# A nanobody interface with a Pseudomonadota tautomerase family protein

Target, a tautomerase family protein from Pseudomonadota: MPFIHIKSLPFTKSSDVAAVLEGLSRDFAKQTGIELKHIHATWEFLRPGHYAVAGKTRRRQPKTSHPLLVDLLSPDLNGAESIEIMLSCLASSLARRTGISRKNIFINHRQARSGMVFDAGTVEHW

Starting nanobody: QVQLVESGGGLVQAGGSLRLSCAASGATLTTGIMTWFRQAPGKEREFVAAVRLSDGYTTYLPSVKGRFTISRDNAKNTVYLQMSSLKPEDTAVYYCGGMGPIVASLRDGVKYWGQGTQVTVSS

In silico complex, binder last:
Amino acid sequence: MPFIHIKSLPFTKSSDVAAVLEGLSRDFAKQTGIELKHIHATWEFLRPGHYAVAGKTRRRQPKTSHPLLVDLLSPDLNGAESIEIMLSCLASSLARRTGISRKNIFINHRQARSGMVFDAGTVEHW
Amino acid sequence: QVQLVESGGGLVQAGGSLRLSCAASGATLTTGIMTWFRQAPGKEREFVAAVRLSDGYTTYLPSVKGRFTISRDNAKNTVYLQMSSLKPEDTAVYYCGGMGPIVASLRDGVKYWGQGTQVTVSS
Repeated sequence: MPFIHIKSLPFTKSSDVAAVLEGLSRDFAKQTGIELKHIHATWEFLRPGHYAVAGKTRRRQPKTSHPLLVDLLSPDLNGAESIEIMLSCLASSLARRTGISRKNIFINHRQARSGMVFDAGTVEHW
Repeated sequence: QVQLVESGGGLVQAGGSLRLSCAASGATLTTGIMTWFRQAPGKEREFVAAVRLSDGYTTYLPSVKGRFTISRDNAKNTVYLQMSSLKPEDTAVYYCGGMGPIVASLRDGVKYWGQGTQVTVSS
């Protein structure tokens, strides 16, 4: 952990999602002190029209509506201050690297509980 | 540079008690997470207990919960592991570890390890 999953509509301009994920991972590592090897980030493009906000669909990712949908999973040992740092880092990095406003990024943080994660061949306890 | 030194290990009979200490030097630990791990012969190092320094939140390996208590003394820059109702299966080298306030993984996320202290529980 952390695991970061991003969903968006296709971008209007050419986008290098690989470069965004690589840069986001480095930004996250630098800001949080988490080693880069622990950071997992994925991007899923929704099909054109497969994202409604207020009953409206779009074919391409707008700058100011249909926010980027981000899931963040981290251990339940992170306190409120740590969670705030992680959320702010993701929002700022994504905004800078995509050109999407910070106000148009939605991040849902979920906590992984001890004994509920299988990783590197074992059930993790903490 | 942060250095961690464990003490308080030894030989004890089953049902007995020990208190381990982990003294930190080179920095005052006010944030982050302090941990205890243990390693029995031929086994992987396993998590035992952790305390979050910012608010005192604690967590324990299920098999030691209710028997072990992790605590800290900020004035002494020291973390303790009070072990009670000791069993032969608690025999291991116990390691103190320190990690930053933002947690990714407990196994690979420990930034500083102590040298370890041996605990032997005789049947």

The site centred on the target's Pro75–Gly79 loop, including Leu77. It also took in a largely nonpolar patch formed by Thr32, Ile34, Ser82, Ile85 and Met86, a more polar edge around His38, and the tail ending in His125 and Trp126. The nanobody's CDR2 met the loop, its CDR3 reached across loop, patch and edge, and framework residues lay against the tail. Numbering is sequential along each chain and follows no antibody scheme.

All structures and outcomes here were computed, and none was measured. Each candidate was made from, and compared with, the parent sequence, meaning the best design up to that point.

## The Leu77 loop and the neighbouring patch

With Arg52→Phe in CDR2 and Arg107→Asn in CDR3, the target was predicted to be held far more weakly. Arg52 had hydrogen-bonded to the backbone of target Leu77 and rested against Gly79, while Arg107 had formed a salt bridge with target Glu124. The candidate could not be placed reliably on the target, so its new contacts were unknown. Both swaps removed a positive charge, and their effects could not be separated.

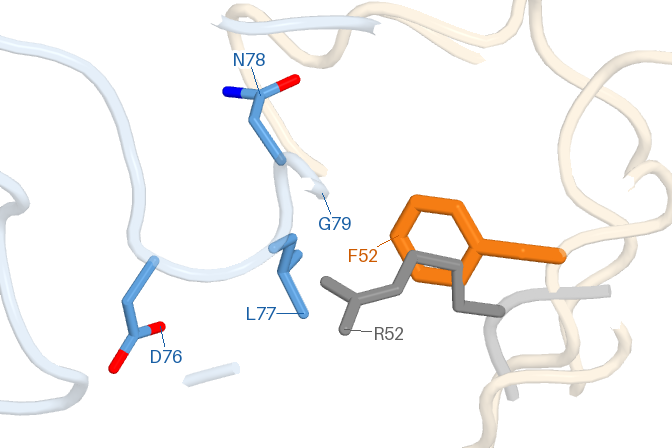
Arg52→Phe beside target Asp76–Gly79, with the old side chain in gray, the new one in orange and target residues in blue. These views use one predicted model apiece and draw its polar contacts as dashes; the text counts only contacts that most of the models share.

The sequence containing only Arg52→Trp bound the target far more loosely in the model. Again no trustworthy arrangement emerged. A rigid, bulky ring probably could not reach the target's loop backbone as the flexible arginine had, and the starting nanobody remained the parent sequence.

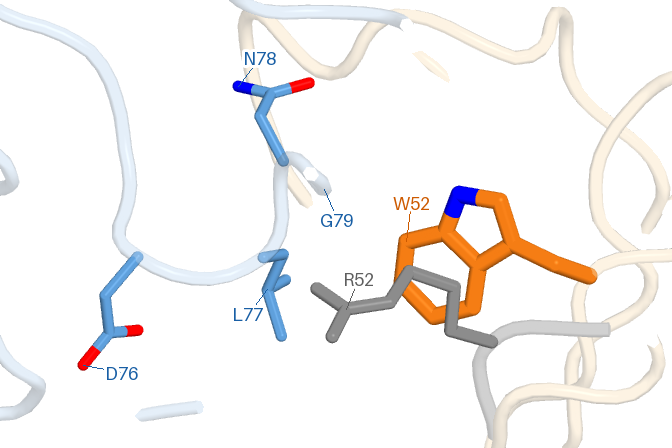
Arg52→Trp beside target Asp76, Leu77, Asn78 and Gly79.

The model suggested that Ile102→Tyr in CDR3 enhanced recognition of the target. Tyrosine lay against the same target residues as isoleucine: Thr32, Ile34, Ser82, Ile85 and Met86. Its broad ring may have covered this patch more fully. Elsewhere, binder Arg52 gained hydrogen bonds to the backbone of target Asp76 and Asn78, and binder Thr59 met target Leu77. This candidate became the parent sequence.

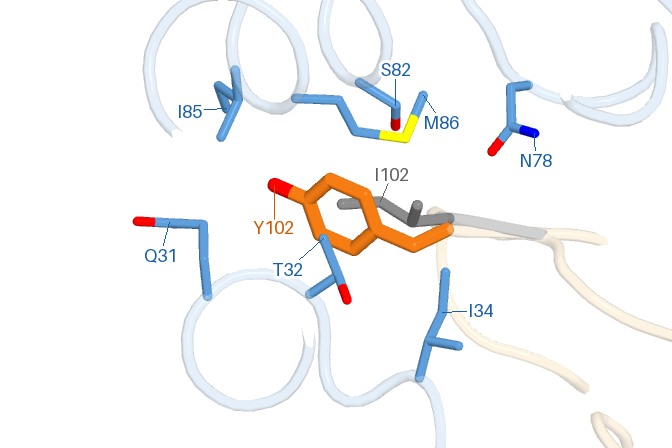
Ile102→Tyr among target Thr32, Ile34, Ser82, Ile85 and Met86.

Introducing Arg52→Lys gave far looser predicted binding. Arginine had hydrogen-bonded along the backbone of target Asp76, Leu77 and Asn78, whereas lysine merely touched Leu77. Binder Leu61 and Val103 also lost their packing against target His125 and Asn78, respectively. Since the charge was preserved, the position seemed to depend on arginine's flat guanidinium group, which can donate hydrogen bonds to several carbonyls at once.

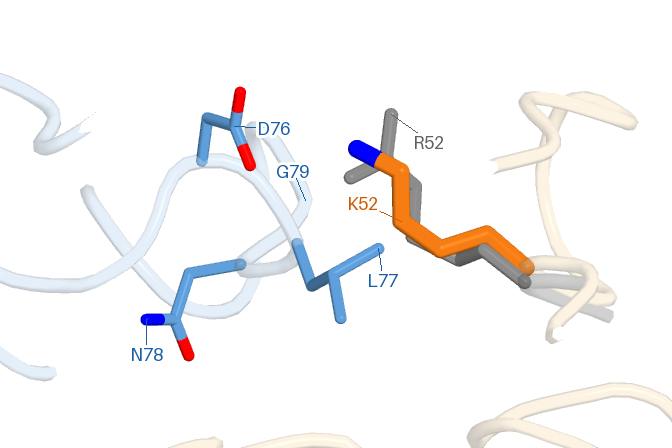
Arg52→Lys beside the target's Asp76–Gly79 stretch.

For Tyr57→Ser in CDR2 with Leu106→Asp in CDR3, the computed verdict was strongly destabilizing for binding. Both original side chains had leaned on target Leu77. Ser57 made no lasting contact, and Asp106 instead hydrogen-bonded to target His38. The new bond apparently did not repay the loss of nonpolar cover around Leu77, though neither swap could be blamed alone.

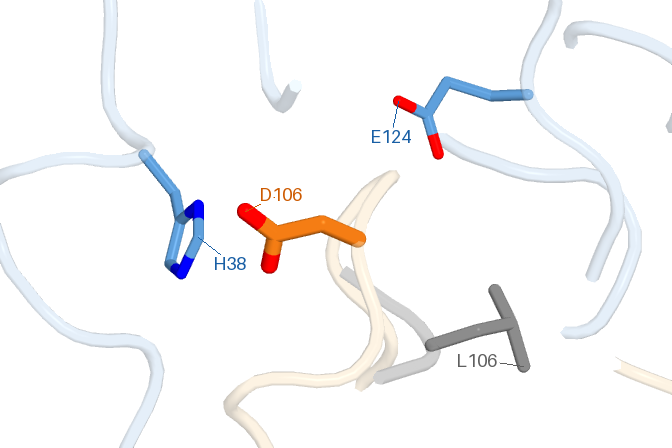
Leu106→Asp near target His38 and Glu124, with the old binder laid onto the new pose.

With Arg52→Ile and the CDR3 swap Ser105→Tyr, the target was expected to be held much more weakly. Ile52 still touched target Leu77 and Gly79, but its side chain could not hydrogen-bond to the loop. Ser105 had only grazed target His38, while Tyr105 rested against it and hydrogen-bonded to target Asp119 and the Met1 backbone. Binder Asp108 gained a bond to His38 too, but binder Tyr57, Leu61 and Val103 lost packing. The losses around the loop plausibly outweighed the gains at the edge.

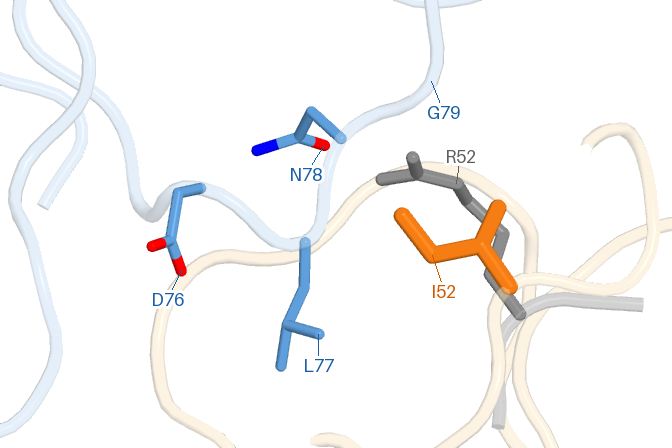
Arg52→Ile beside target Asp76, Leu77, Asn78 and Gly79.

The sequence containing Thr59→Asn in CDR2 bound with about the same predicted tightness. Like threonine, asparagine lay against target Trp126 and hydrogen-bonded to its backbone, but it exchanged contact with target Leu77 for a hydrogen bond to Asp76. Binder Ala50 now touched Leu77, and binder Tyr57 bonded to Asp76. These additions brought no clear benefit, and the parent sequence kept threonine.

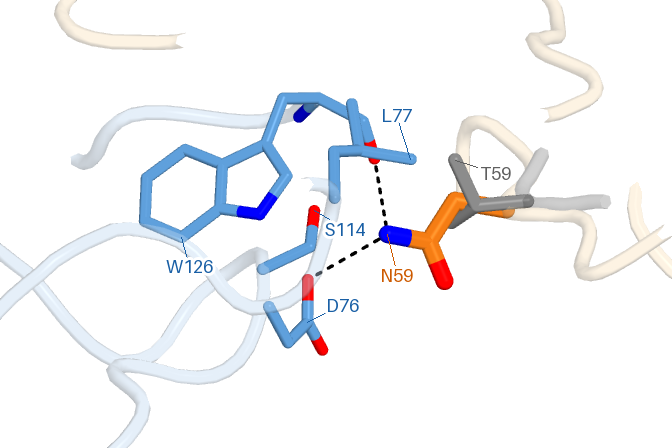
Thr59→Asn with target Asp76, Leu77 and Trp126.

## CDR3 and the surfaces beneath it

The model suggested that Tyr102→Ser hindered recognition of the target. Serine kept contact with target Thr32 and Ile34 and hydrogen-bonded to Ser82, but no longer reached Ile85 or Met86. The backbone of binder Pro101 lost its own bond to Ser82, and binder Arg52 lost its bond to target Asn78. A small polar side chain probably left too much of the patch uncovered.

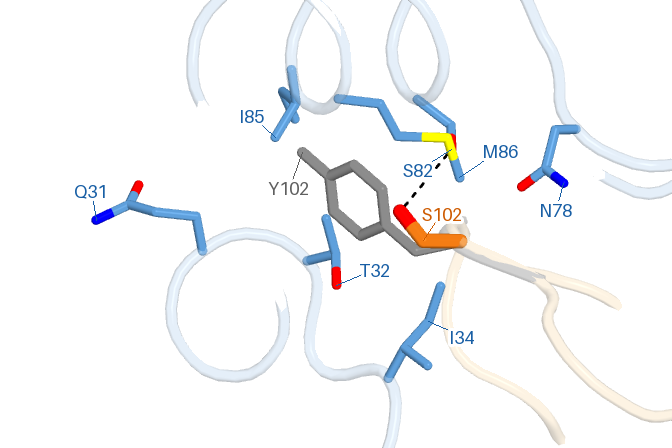
Tyr102→Ser among target Thr32, Ile34, Ser82, Ile85 and Met86.

Introducing Tyr57→Gln and Leu106→Tyr led to looser modelled binding. Gln57 found no stable partner, and Tyr106 lay against target Glu124 and Trp126, where leucine had spanned Leu77 and Trp126. As with the earlier pair at these positions, both contacts with target Leu77 disappeared, which was a likely shared cause.

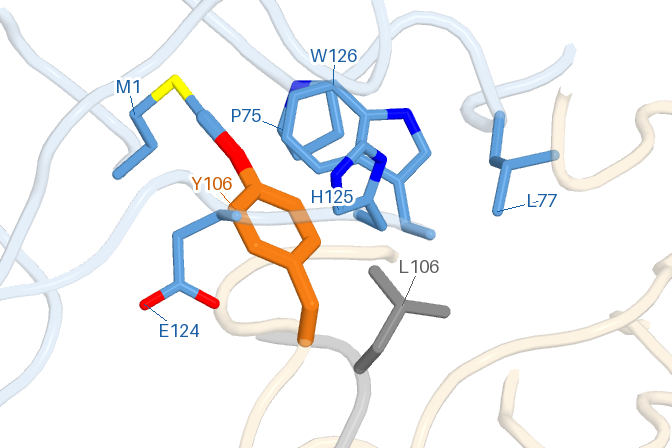
Leu106→Tyr with target Leu77, Glu124 and Trp126.

For Tyr102→Gln, the predicted verdict was strongly destabilizing for binding. Glutamine touched target Thr32, Ile34 and Ser82 and hydrogen-bonded to Ser82, but gave up tyrosine's contacts with Ile85 and Met86. Binder Arg52 also lost its bonds to target Asp76 and Asn78. Again a polar bond seemed a poor substitute for broad packing, although the contacts at position 102 did not explain why glutamine cost more than serine.

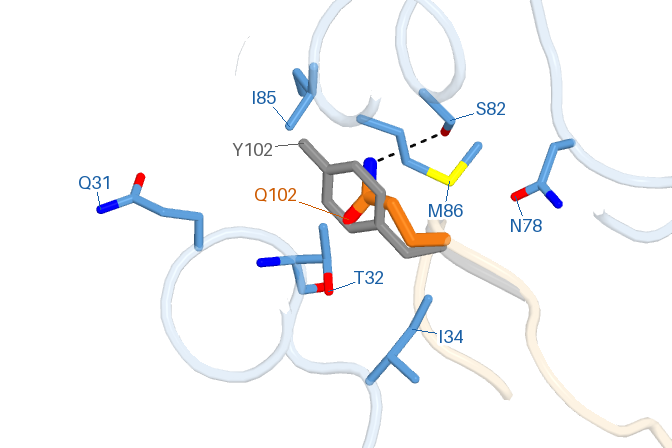
Tyr102→Gln among target Thr32, Ile34, Ser82, Ile85 and Met86.

With Pro101→Ser and Ala104→Val in CDR3, the target was predicted to be held far more weakly. Ser101 preserved the backbone hydrogen bond to target Ser82, and Val104 kept alanine's contacts with target Ile34 and His38 while adding Met1. Binder Arg52 lost its bond to target Asp76, which hardly explained so large a drop. Losing proline may have loosened CDR3, or valine may have crowded its site.

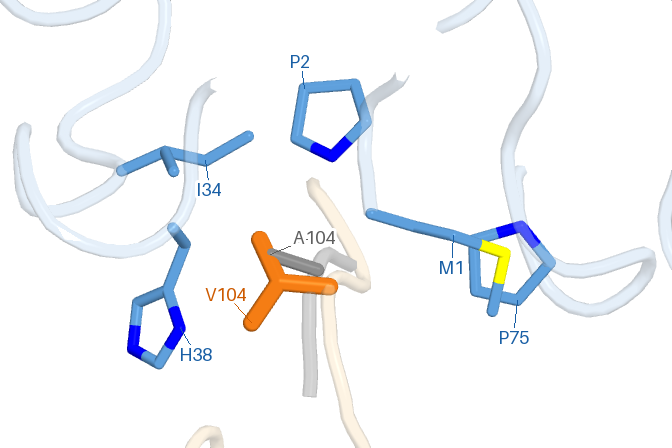
Ala104→Val with target Met1, Ile34 and His38.

The sequence containing Asp108→Ser bound with essentially unchanged tightness in the model. Aspartate had rested against target His38 and serine hydrogen-bonded to it, while binder Arg52 lost its bond to target Asp76. This CDR3 position appeared to tolerate either small polar residue, and the parent sequence kept aspartate.

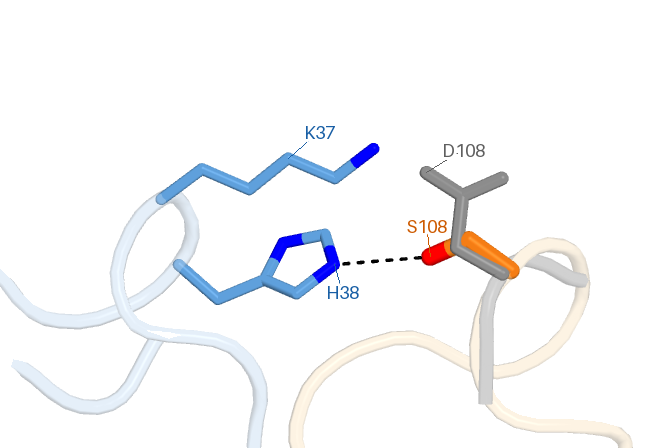
Asp108→Ser beside target Lys37 and His38.

## CDR2 along the Leu77 loop

The model suggested that Ile33→Leu in CDR1, together with Thr59→Tyr, hindered recognition of the target. Leu33 settled against target Leu77, which isoleucine had only brushed. Tyr59 touched target Asp76 and Leu77 and bonded to the Asp76 backbone, but abandoned threonine's hold on Trp126. Binder Arg52 lost bonds to the loop, and binder Tyr57 left Leu77. The larger ring may have displaced its neighbours, though its effect was not isolated.

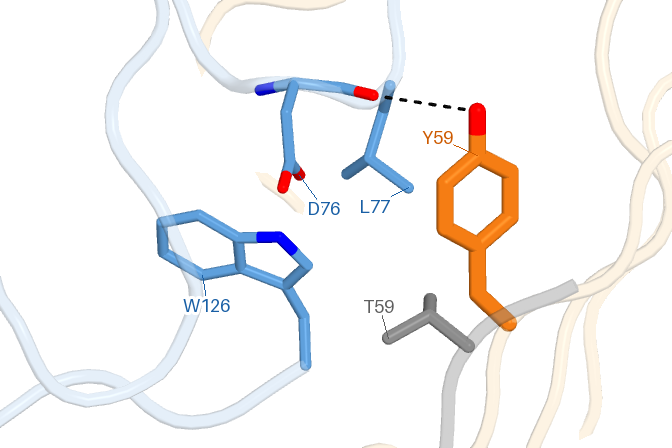
Thr59→Tyr with target Asp76, Leu77 and Trp126.

Introducing Tyr57→Asn gave looser predicted binding. Tyrosine had covered target Leu77, whereas the shorter asparagine made no persistent contact. Binder Arg52 lost its bonds to target Asp76 and Asn78, and binder Thr59 lost packing against target Trp126. This single swap suggested that the ring mattered in its own right, perhaps also by bracing the rest of CDR2.

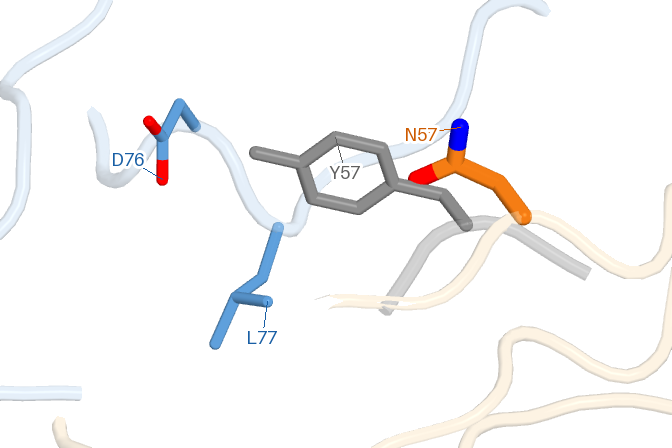
Tyr57→Asn beside target Asp76 and Leu77.

For Arg52→Ile on its own, the computed verdict was strongly destabilizing for binding. Arginine's bonds along the target's loop backbone gave way to simple contact with Leu77, and binder Leu61 and Val103 lost packing, just as with lysine. The swap thus caused a large predicted loss even without Ser105→Tyr, and the parent sequence stayed as it was.

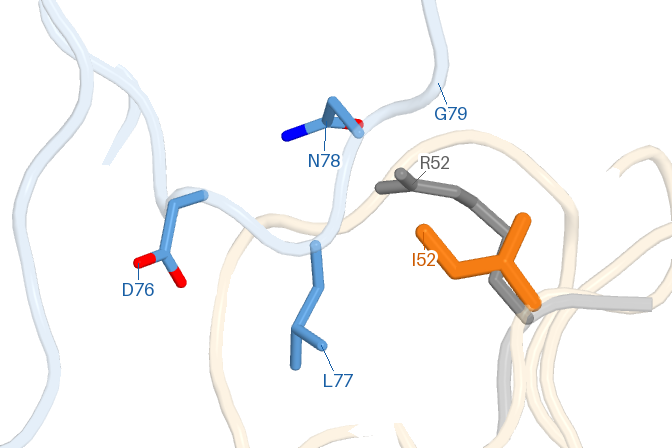
Arg52→Ile against the target's Asp76–Gly79 stretch.

## The polar contacts at His38 and Asp76

With Met99→Ala and Ser105→Asp in CDR3, the target was predicted to be held more tightly. Position 99 had no consistent target contact before or after, while Asp105 sat against target His38, which serine had scarcely reached. Binder Tyr57 gained a hydrogen bond to target Asp76. Against that, binder Thr59 and Val103 lost some packing on the loop, and binder Asp108 came close to the like-charged target Glu35. Aspartate may have suited the histidine, or alanine may have helped CDR3 settle. Both swaps entered the parent sequence, their shares unresolved.

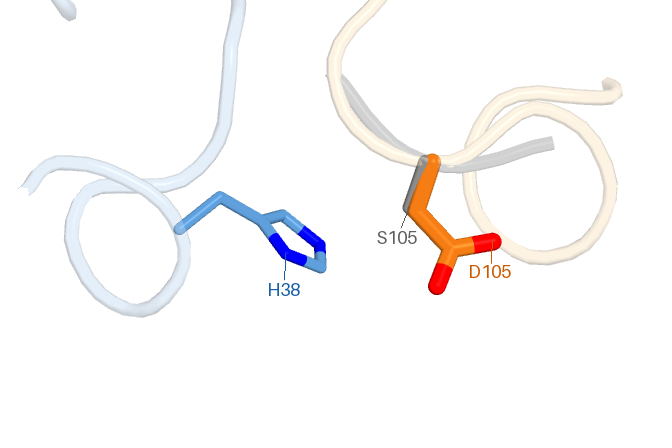
Ser105→Asp beside target His38.

The sequence containing Thr59→Asn and the CDR3 swap Gly109→Asp bound the target more tightly in the model. Asn59 kept threonine's contacts with target Trp126 and added a hydrogen bond to target Asp76, while binder Ala50 met target Leu77. Neither residue at position 109 engaged the target steadily. Thr59→Asn had been neutral in an earlier parent sequence, so the gain could have come from an indirect effect of Asp109, from the changed background, or from both. Both swaps were kept.

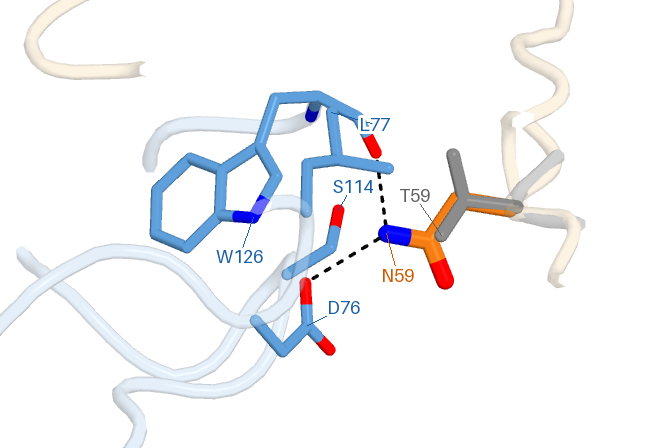
Thr59→Asn among target Asp76, Leu77, Ser114 and Trp126.

## The whole interface

The best design carried Thr59→Asn, Met99→Ala, Ile102→Tyr, Ser105→Asp and Gly109→Asp, and was predicted to bind far better than the starting nanobody. In its confidently modelled interface, binder Asp108 also formed a salt bridge with target Lys37 and a hydrogen bond to His38, while staying near Glu35.

Final nanobody: QVQLVESGGGLVQAGGSLRLSCAASGATLTTGIMTWFRQAPGKEREFVAAVRLSDGYTNYLPSVKGRFTISRDNAKNTVYLQMSSLKPEDTAVYYCGGAGPYVADLRDDVKYWGQGTQVTVSS

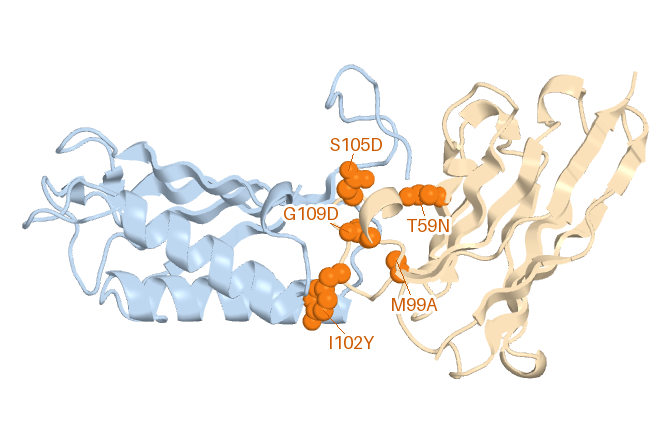
The final complex, with the target in pale blue, the binder in pale orange and the side chains that differ from the start as orange spheres.

The predictions favored a binder that hydrogen-bonded to the backbone of the target's Asp76–Asn78 stretch while surrounding Leu77 with nonpolar side chains. That meant arginine at binder position 52 and the tyrosine ring at 57, with Val103 and Leu106 alongside. At 102 they favored a large aromatic residue spanning the target patch from Thr32 to Met86. Position 59 accepted threonine or asparagine, both compact and able to bond to the backbone of target Trp126, and small polar or acidic residues at 105 and 108 were compatible with target His38.

The predictions disfavored every replacement tried for binder Arg52, even lysine, as well as smaller polar residues at 57 or 102. Candidates that altered binder Leu106, changed Pro101 with Ala104, or put tyrosine at 59 also fared worse, although that evidence came only from paired swaps. Above all, the predictions argued against gaining a new hydrogen bond at the cost of Arg52's hold on the loop or the ring's cover of the nonpolar patch.